The starting design is a 121-residue nanobody (VHH) that has no reliable predicted placement on its target, a cysteine-rich CPCC domain-containing protein from Bacillales. All structures here, and all verdicts on whether a mutation helps, harms or preserves binding, are computed rather than measured.

The target sequence: MKYTCQCCGYKTLREGTRDSYDICKVCFWEDDLVQNEDPDFEGGANEVSLRQAQRNFKLFGVSEMIYKNNVVKPVVGGYAKDKNFNPL

The starting binder sequence: QVQLVETGGGLVQPGGSLRLSCTASGFDFDSHRMHWVRQAPGKGLEWLSSIRPGGIGISYADSVKGRFTISRDNAKNTLYLQMNSLQPDDTAVYFCARNGYRFRPSENDYWGQGTQVTVSS

This is the structural model for those sequences.
């Protein structure tokens, strides 16, 4: 079962826990409980905050620009969008 | 099945160098943060270093900073640890592990069998 990435809203996380250790293949957001709970917290697992990562994904298709060549498009990866996803 | 296999350990004199390798299979290596940890005789686990998939986000424990270098080759599914200026206190079994940003060992973590490093004259 795949779980929803909090940055991009696609079901990309293979581990079914809040601390999945996964990095989303669509946007490269690294699951970090502190940053998920405080969306303005910078400098955790990800350099940018969750709020900034969501904006980066909308504009550039990636959570942090340094990973722009590492991401896959959702359709290519076969990832579904979570219909219940509400961005910040 | 996830497997991690460490190699490159051995006996070395103080001040010497070794390069450890960790070959991964059974998971998408280039999408995971990887770690090196060690366990000295009669001691608990000591976290040493981590690296993100893109070869960035590198961190070191103070005990090894400046002497050890983590790297990875995603094309070969291999994680490396270059160890320089080795001292007797570096004697330990060295493991690679898949884990999150905040290293949290658990019974369900994926570990290798370890490789022995012995620093002795």
């Amino acid at each position: 079962m795949k779980y929803t990435c909090q940055c991009c809203g696609y079901k990309t996380l293979r581990e079914g826990t809040r601390d999945s250790y996964d990095i989303c293949k669509v946007c490269f957001w690294e699951d970090d409980l502190v940053q998920n709970e405080d969306p303005d917290f910078e400098g955790g697992a990800n350099e940018v905050s969750l709020r900034q990562a969501q904006r980066n994904f909308k504009l550039f298709g990636v959570s942090e620009m340094i990973y722009k060549n590492n991401v896959v498009k959702p359709v290519v990866g076969g990832y579904a969008k979570d219909k219940n996803f509400n961005p910040l | 099945q996830v497997q991690l296999v460490e190699t490159g350990g051995g006996l070395v004199q103080p001040g010497g160098s070794l390069r450890l390798s960790c070959t991964a299979s059974g998971f998408d290596f280039d999408s995971h943060r990887m770690h090196w940890v060690r366990q000295a005789p009669g001691k608990g686990l000591e976290w040493l270093s981590s690296i993100r998939p893109g070869g960035i986000g590198i961190s070191y424990a103070d005990s090894v900073k400046g002497r050890f270098t983590i790297s990875r080759d995603n094309a070969k599914n291999t994680l490396y640890l270059q160890m320089n200026s080795l001292q007797p206190d570096d004697t330990a079994v060295y493991f690679c592990a898949r884990n999150g940003y905040r290293f949290r060992p658990s019974e369900n973590d994926y570990w290798g069998q370890g490789t022995q490093v012995t620093v002795s004259s």

Residues are numbered sequentially along each chain, not by an antibody scheme. Each step mutates the baseline, the best design so far, and is compared with it.

Q: With no settled pose, the binder's R52 in CDR2 has no contacts to go by. What does R52K do?

A: By the model, the variant is far more likely to bind, and it becomes the baseline. A defined pose appears, with K52 hydrogen-bonding to target Y67. Both side chains are positive, so the gain probably reflects shape, with lysine's compact tip fitting where arginine's broad one does not.

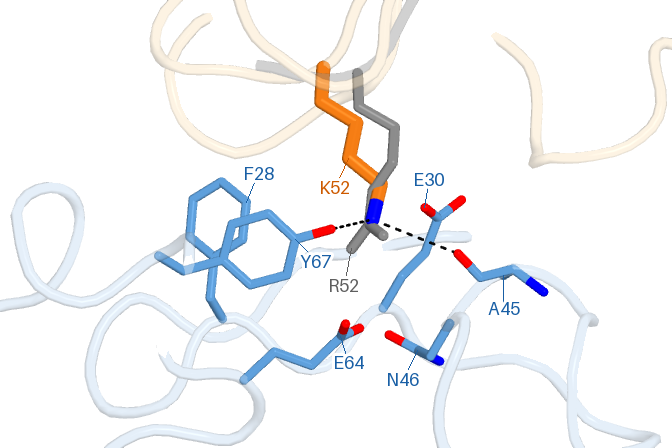
R52K is shown with the old side chain in gray, the new one in orange, and target residues including F28, E30 and Y67 in blue. Throughout, dashed lines are the polar contacts of just the one model drawn; a bond that most other predictions lack is treated as absent in the text.

Q: The binder's Y101, in CDR3, rests against target loop residues G44 and A45. How does Y101N fare?

A: It is far inferior by the score, and the baseline stays. The binder can no longer be placed with confidence. Glycine and alanine leave the backbone accessible to a flat ring, and a short polar amide may cover that surface poorly.

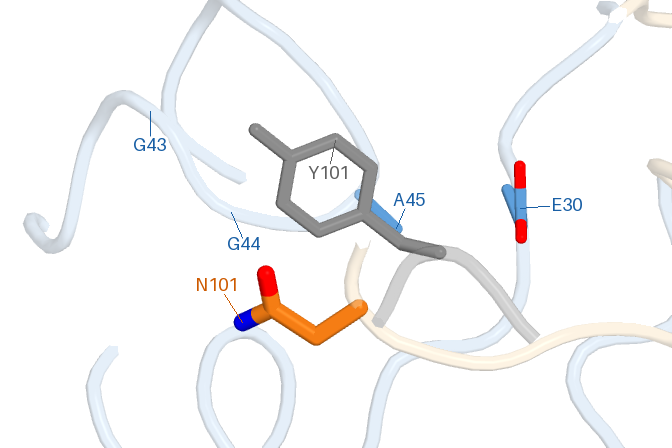
Y101N is shown with target E30, G43, G44 and A45.

Q: In CDR1, the binder's S31 forms a backbone-to-backbone hydrogen bond with I23, on a target strand. What follows from S31V?

A: Binding becomes less likely, by the model, so serine stays. V31 keeps the backbone bond and leans on target K25, but the salt bridge from binder D28 to K25 disappears. The branched side chain may crowd that lysine.

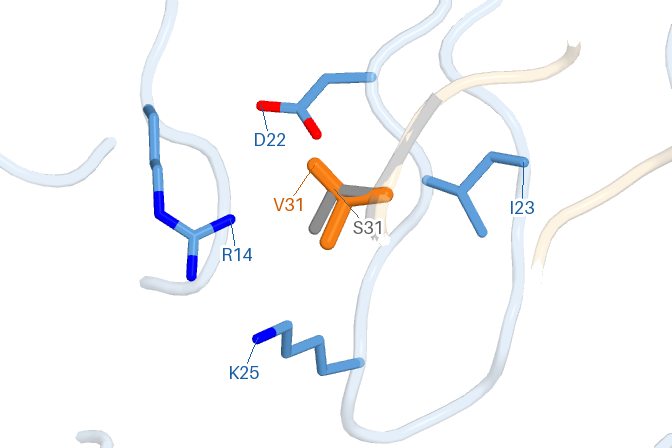
S31V is shown beside target R14, D22, I23 and K25.

Q: The binder's N99, in CDR3, only grazes target Y21. What is the effect of N99M?

A: The variant is superior by the score, and M99 joins K52 in the baseline. Methionine makes no lasting target contact, yet binder R33 gains a hydrogen bond to the backbone of target A45, and binder S106 gains one to target D19. The benefit seems indirect, perhaps through the way CDR3 is held.

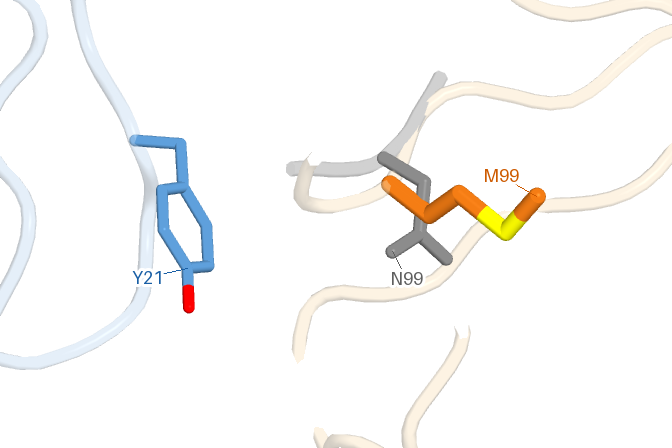
N99M is shown with target Y21.

Q: The binder's Y101 still covers target G44 and A45. How does Y101T compare?

A: The score is about level, so tyrosine stays. T101 merely brushes target Y21, D32 and A45. Binder R104 gains a salt bridge to target D19 and a hydrogen bond to target Y21, while binder K52 trades its bond to the target's A45 backbone for packing on Y67. These gains may offset the missing ring. Asparagine was tried on an earlier baseline, so the two replacements are not strictly comparable.

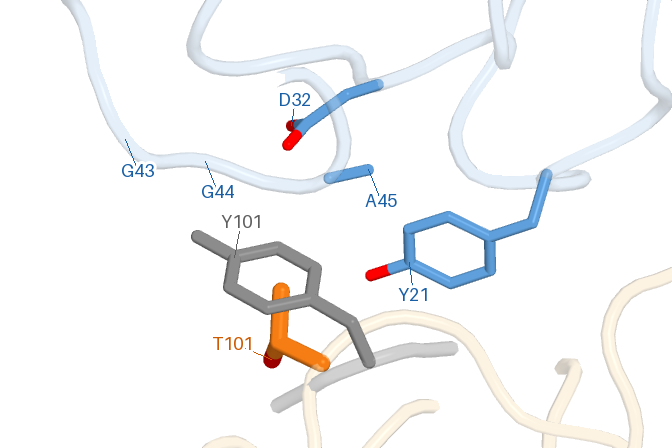
Y101T is shown among target Y21, D32, G44 and A45.

Q: The binder's G100 lightly touches target Y21, and its neighbor Y101 lies on target G44 and A45. What happens with G100Y and Y101F together?

A: By the model, binding is about as likely as before, and neither is kept. Y100 packs against target Y21 and D32 and hydrogen-bonds to D32, while F101 preserves the ring's contacts. Binder S106 switches its hydrogen bond from target D19 to Y21, and binder K52 loses its bond to the target's A45 backbone. Gains and losses may cancel.

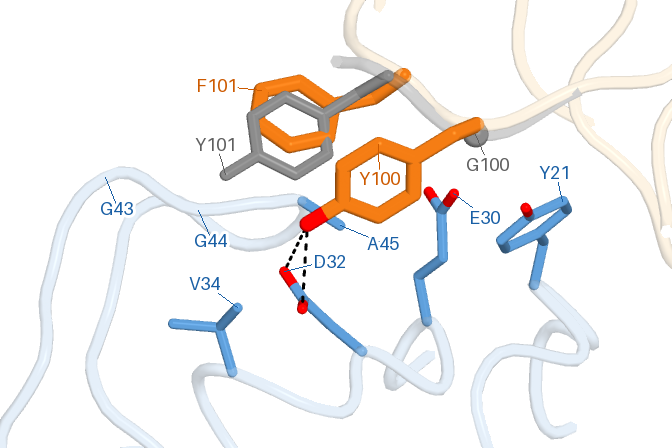
G100Y and Y101F are shown with target residues including Y21, D32, G44 and A45.

Q: Further along CDR3, the binder's N108 hydrogen-bonds to target T17 and D19. What does N108H bring?

A: The score hardly moves, and the baseline stands. H108 rests against target D19 and S20 without either hydrogen bond. A compact polar ring seems an adequate substitute beside this polar loop.

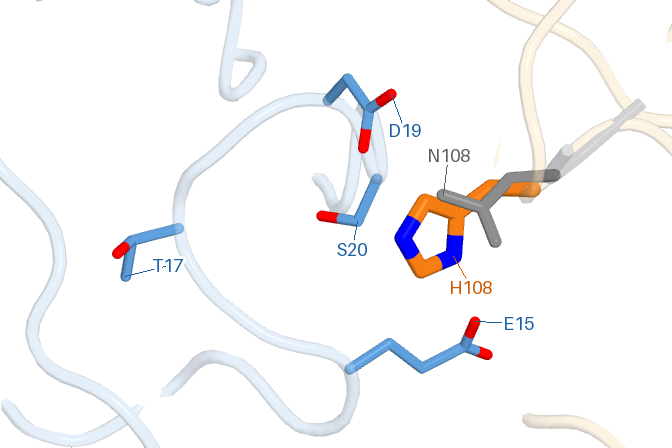
N108H is shown near target E15, T17, D19 and S20.

Q: The binder's S31 bonds to the backbone of target I23, and its N108 to target T17 and D19. How do S31N and N108R fare as a pair?

A: The pair is far less likely to bind, by the model, and is dropped. N31 keeps the backbone bond and adds a hydrogen bond to target K25. R108 packs against target D19 and S20, forms a salt bridge with D19 and bonds to the E15 backbone. However, binder D28 loses its salt bridge to target K25, and binder S106 its bond to target D19. The losses may outweigh the additions, though this step cannot apportion blame.

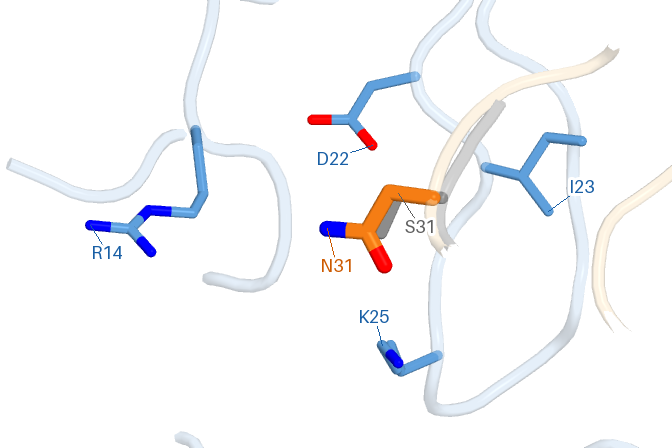
S31N is shown with target R14, D22, I23 and K25.

Q: With binder S31 at target I23 and binder Y101 over target G44 and A45, what comes of combining S31K and Y101M?

A: The result is far inferior by the score, so both are discarded. No dependable pose remains from which to read contacts. Lysine near target K25 could bring both crowding and charge repulsion, but the methionine may also contribute.

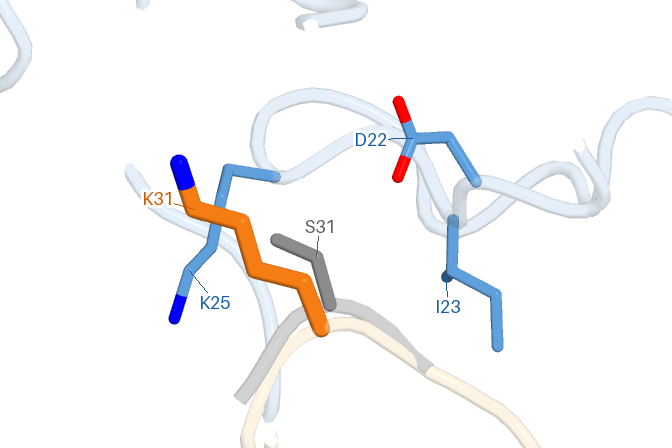
S31K is shown beside target D22, I23 and K25.

Q: The binder's S31 holds target I23 through its backbone. What if S31A removes the side-chain hydroxyl?

A: The model finds binding about equally likely, and serine is retained. A31 keeps the backbone bond, suggesting that smallness matters more here than the hydroxyl. The bond from binder S106 to target D19 disappears at no evident cost.

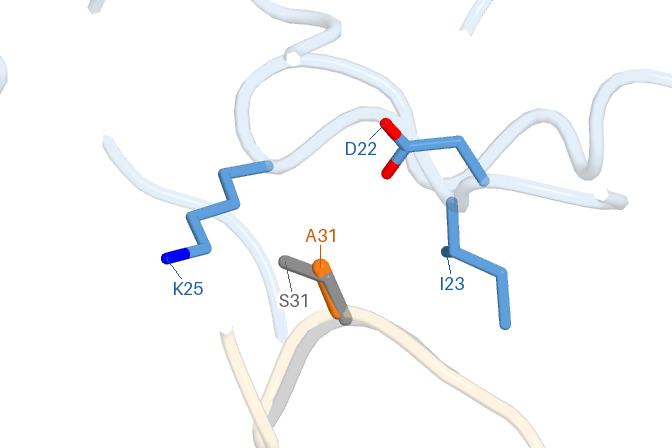
S31A is shown with target D22, I23 and K25.

Q: In CDR3, the binder's S106 hydrogen-bonds to the target's acidic D19. Where does S106R land?

A: It is inferior by the score and is not kept. R106 does form a salt bridge with D19, so the contacts do not explain the decline. Possibly the pairing fails to repay the cost of desolvating and immobilizing a long charged side chain.

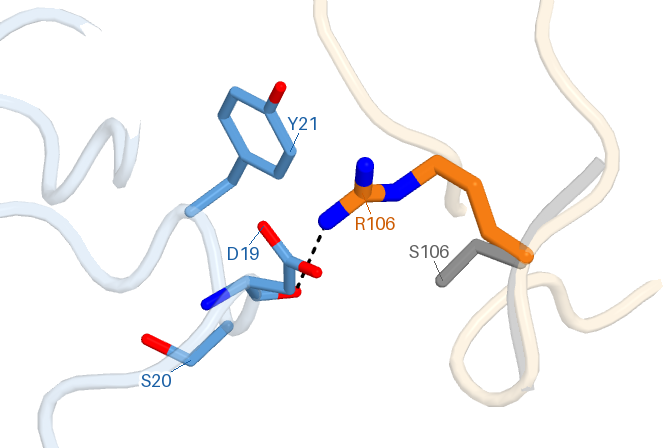
S106R is shown near target D19, S20 and Y21.

Q: Y101W enlarges the binder ring that lies against target G44 and A45. How does the model respond?

A: It rates the two designs about equally likely to bind, leaving the baseline in place. W101 keeps both contacts and adds a hydrogen bond to target D32. The site apparently has room for a bigger ring without rewarding it.

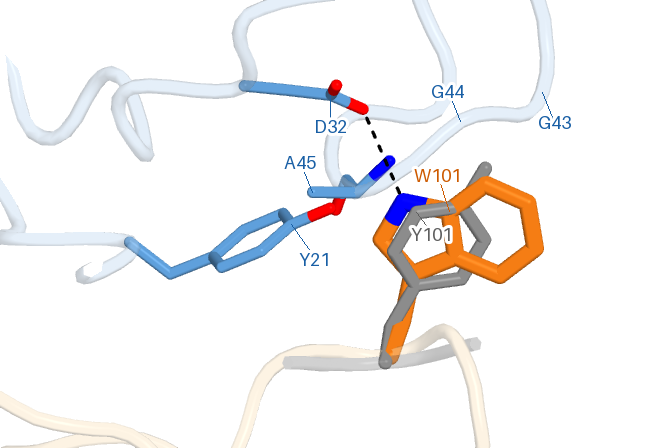
Y101W is shown among target Y21, D32, G44 and A45.

Q: The binder's N108 has its hydrogen bonds to target T17 and D19. What does N108Y do?

A: Binding is far less likely, by the model, and asparagine stays. Y108 only skims target D19, and binder S106 loses its bond to that residue. Unlike histidine, tyrosine may be too long to settle against this loop, giving up the hydrogen bonds with little packing in return.

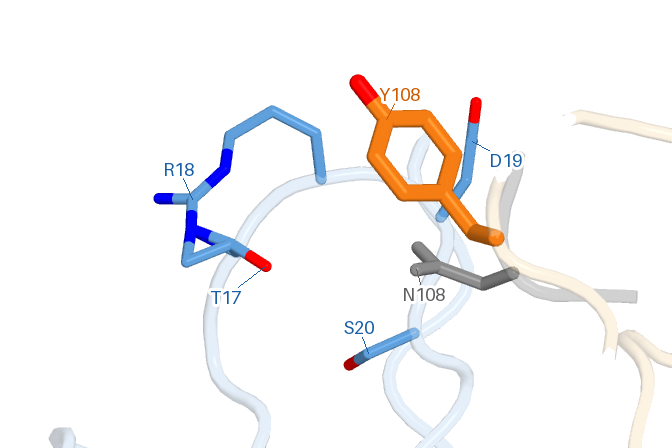
N108Y is shown with target T17, R18, D19 and S20.

Q: The binder's P53, in CDR2, sits against target I23 and F28, while its R102, in CDR3, has no consistent target partner. What results from P53I with R102D?

A: By the score this variant is inferior, and it is set aside. I53 leaves target I23 and contacts F28, Y67 and N70, while D102 grazes target Y21. Binder K52 exchanges its contacts with target F28, A45 and Y67 for new ones with I23, E30 and N46. Rigid proline may help aim K52, although the charge reversal at 102 could also matter near an acidic surface.

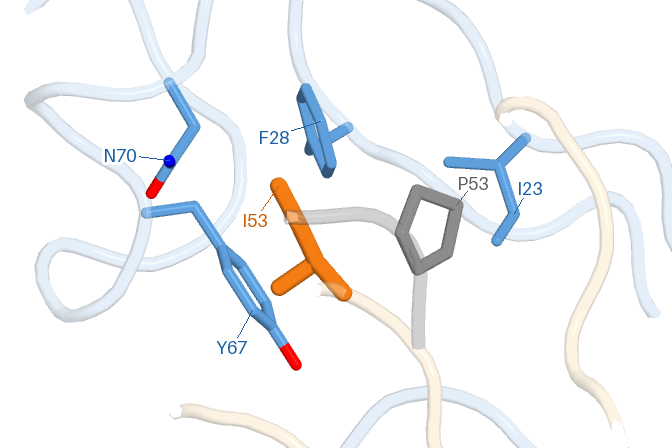
P53I is shown beside target I23, F28, Y67 and N70.

Q: Binder S31 pairs with the backbone of target I23, and binder Y101 covers target G44 and A45. How do S31T and Y101F perform together?

A: They make binding less likely, by the model, and neither is adopted. F101 keeps the ring's packing. T31 keeps the backbone bond, hydrogen-bonds to target D22 and presses on target K25. The resemblance to valine points toward branching at 31, but neither mutation is tested alone.

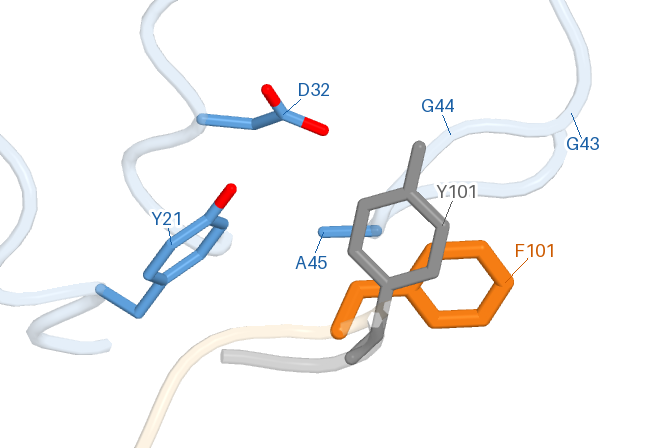
Y101F is shown with target Y21, D32, G44 and A45.

Q: What does S31N do by itself, at the binder position whose backbone bonds to target I23?

A: It is far inferior by the score, so S31 remains. N31 retains the backbone bond and both packs against and hydrogen-bonds to target K25, which loses its salt bridge with binder D28. Asparagine probably diverts the lysine from a better partner. This mutation could suffice to explain the earlier result with N108R, whose own effect remains unknown.

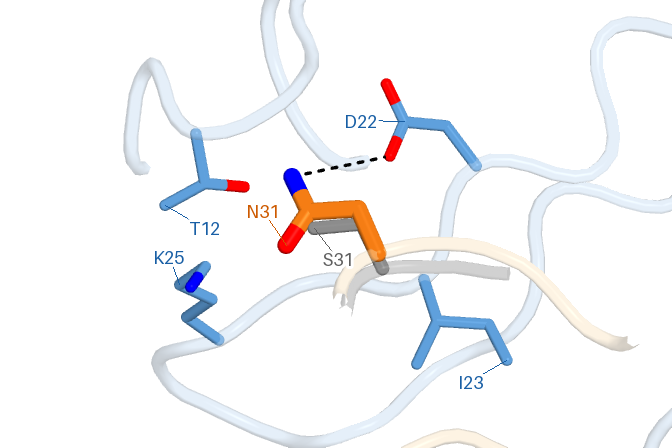
S31N is shown near target T12, D22, I23 and K25.

Q: In CDR2, binder P53 contacts target I23 and F28, and binder I56 contacts target F28, Y67 and N70. What about P53L with I56A?

A: The model considers this pair less likely to bind, and the baseline holds. L53 takes up target F28, Y67 and N70, while A56 touches target I66 and Y67. Binder K52 again loses its hydrogen bonds to target A45 and Y67 and gains one to N46. That repetition supports a positioning role for proline, though trimming position 56 may carry its own cost.

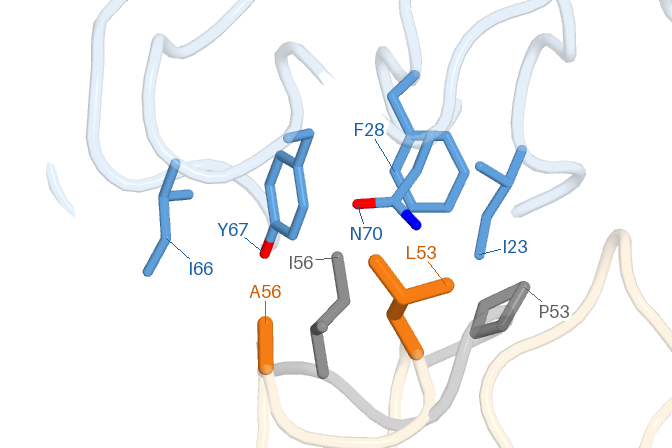
P53L and I56A are shown with target I23, F28, I66, Y67 and N70.

Q: The binder's K52 lies against target F28, forms a salt bridge with E30, and hydrogen-bonds to Y67 and the A45 backbone. How does K52Y turn out?

A: The variant is far less likely to bind, by the model, and lysine stays. The predicted placement becomes unreliable. Tyrosine cannot supply the charge for target E30, and since arginine also gives no settled pose, the site seems to need a side chain both positive and slender.

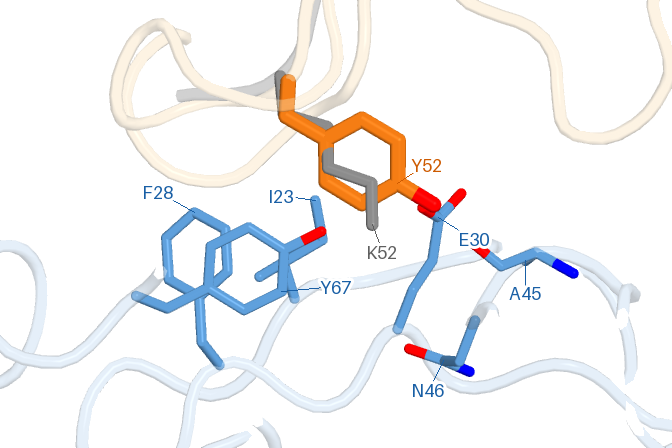
K52Y is laid onto the baseline's pose, with target residues including F28, E30, A45 and Y67.

Q: The binder's H32, in CDR1, rests on target D22, and its I56 on target F28, Y67 and N70. What do H32R and I56V produce?

A: The pair is superior by the score, and both enter the baseline. R32 forms a salt bridge with target E15, bonds to the S20 backbone and lies along Y21 and D22. V56 keeps isoleucine's partners. Binder S31 gains a hydrogen bond to target D22 and binder K52 gains packing on target I23, while binder S106 releases target D19. Arginine's reach into an acidic patch is a plausible cause, but the two mutations are not separated.

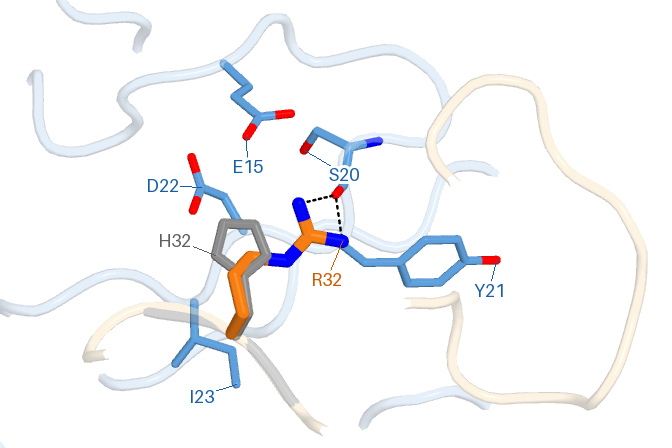
H32R is shown among target E15, S20, Y21, D22 and I23.

The best design overall carries H32R, R52K, I56V and N99M. By the model, it is far more likely to bind than the start, and its interface is predicted with confidence.

Its sequence: QVQLVETGGGLVQPGGSLRLSCTASGFDFDSRRMHWVRQAPGKGLEWLSSIKPGGVGISYADSVKGRFTISRDNAKNTLYLQMNSLQPDDTAVYFCARMGYRFRPSENDYWGQGTQVTVSS

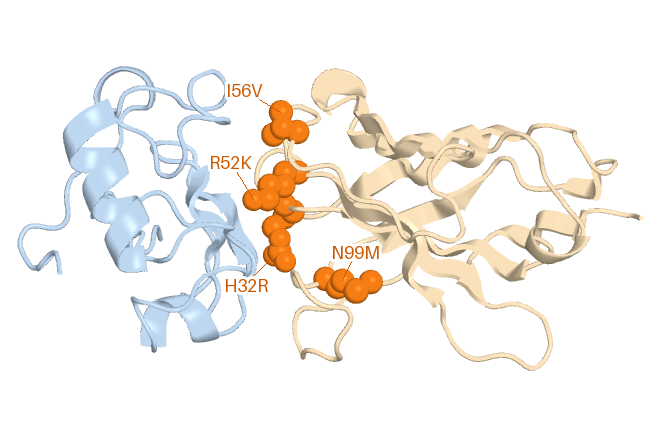
The whole final complex is shown with the target in pale blue, the binder in pale orange, and the side chains that differ from the start as orange spheres.

Against this target, the predictions favor well-placed complementary charges. Binder K52 and R33 pair with target E30, binder R32 and R98 with target E15, and binder D28 with target R14 and K25. At binder position 52, lysine is strongly preferred to arginine or tyrosine. Binder position 31 does best with serine or alanine, small enough to bond to the backbone of target I23 without apparently crowding K25.

Around those charges, the predictions favor nonpolar packing, with binder P53 on target I23 and F28, and valine or isoleucine at binder position 56 on target F28, Y67 and N70. Binder Y101 covers target Y21, G44 and A45, with tryptophan or threonine tolerated in its place. Elsewhere in CDR3, methionine is favored at 99, probably as indirect support, and asparagine or histidine at 108.

On the binder, the predictions disfavor larger residues at 31, asparagine at 101, arginine at 106, tyrosine at 108 and, on the evidence of paired mutations only, replacing P53. An added hydrogen bond or salt bridge does not by itself improve predicted binding, so each new contact is best weighed against those it displaces.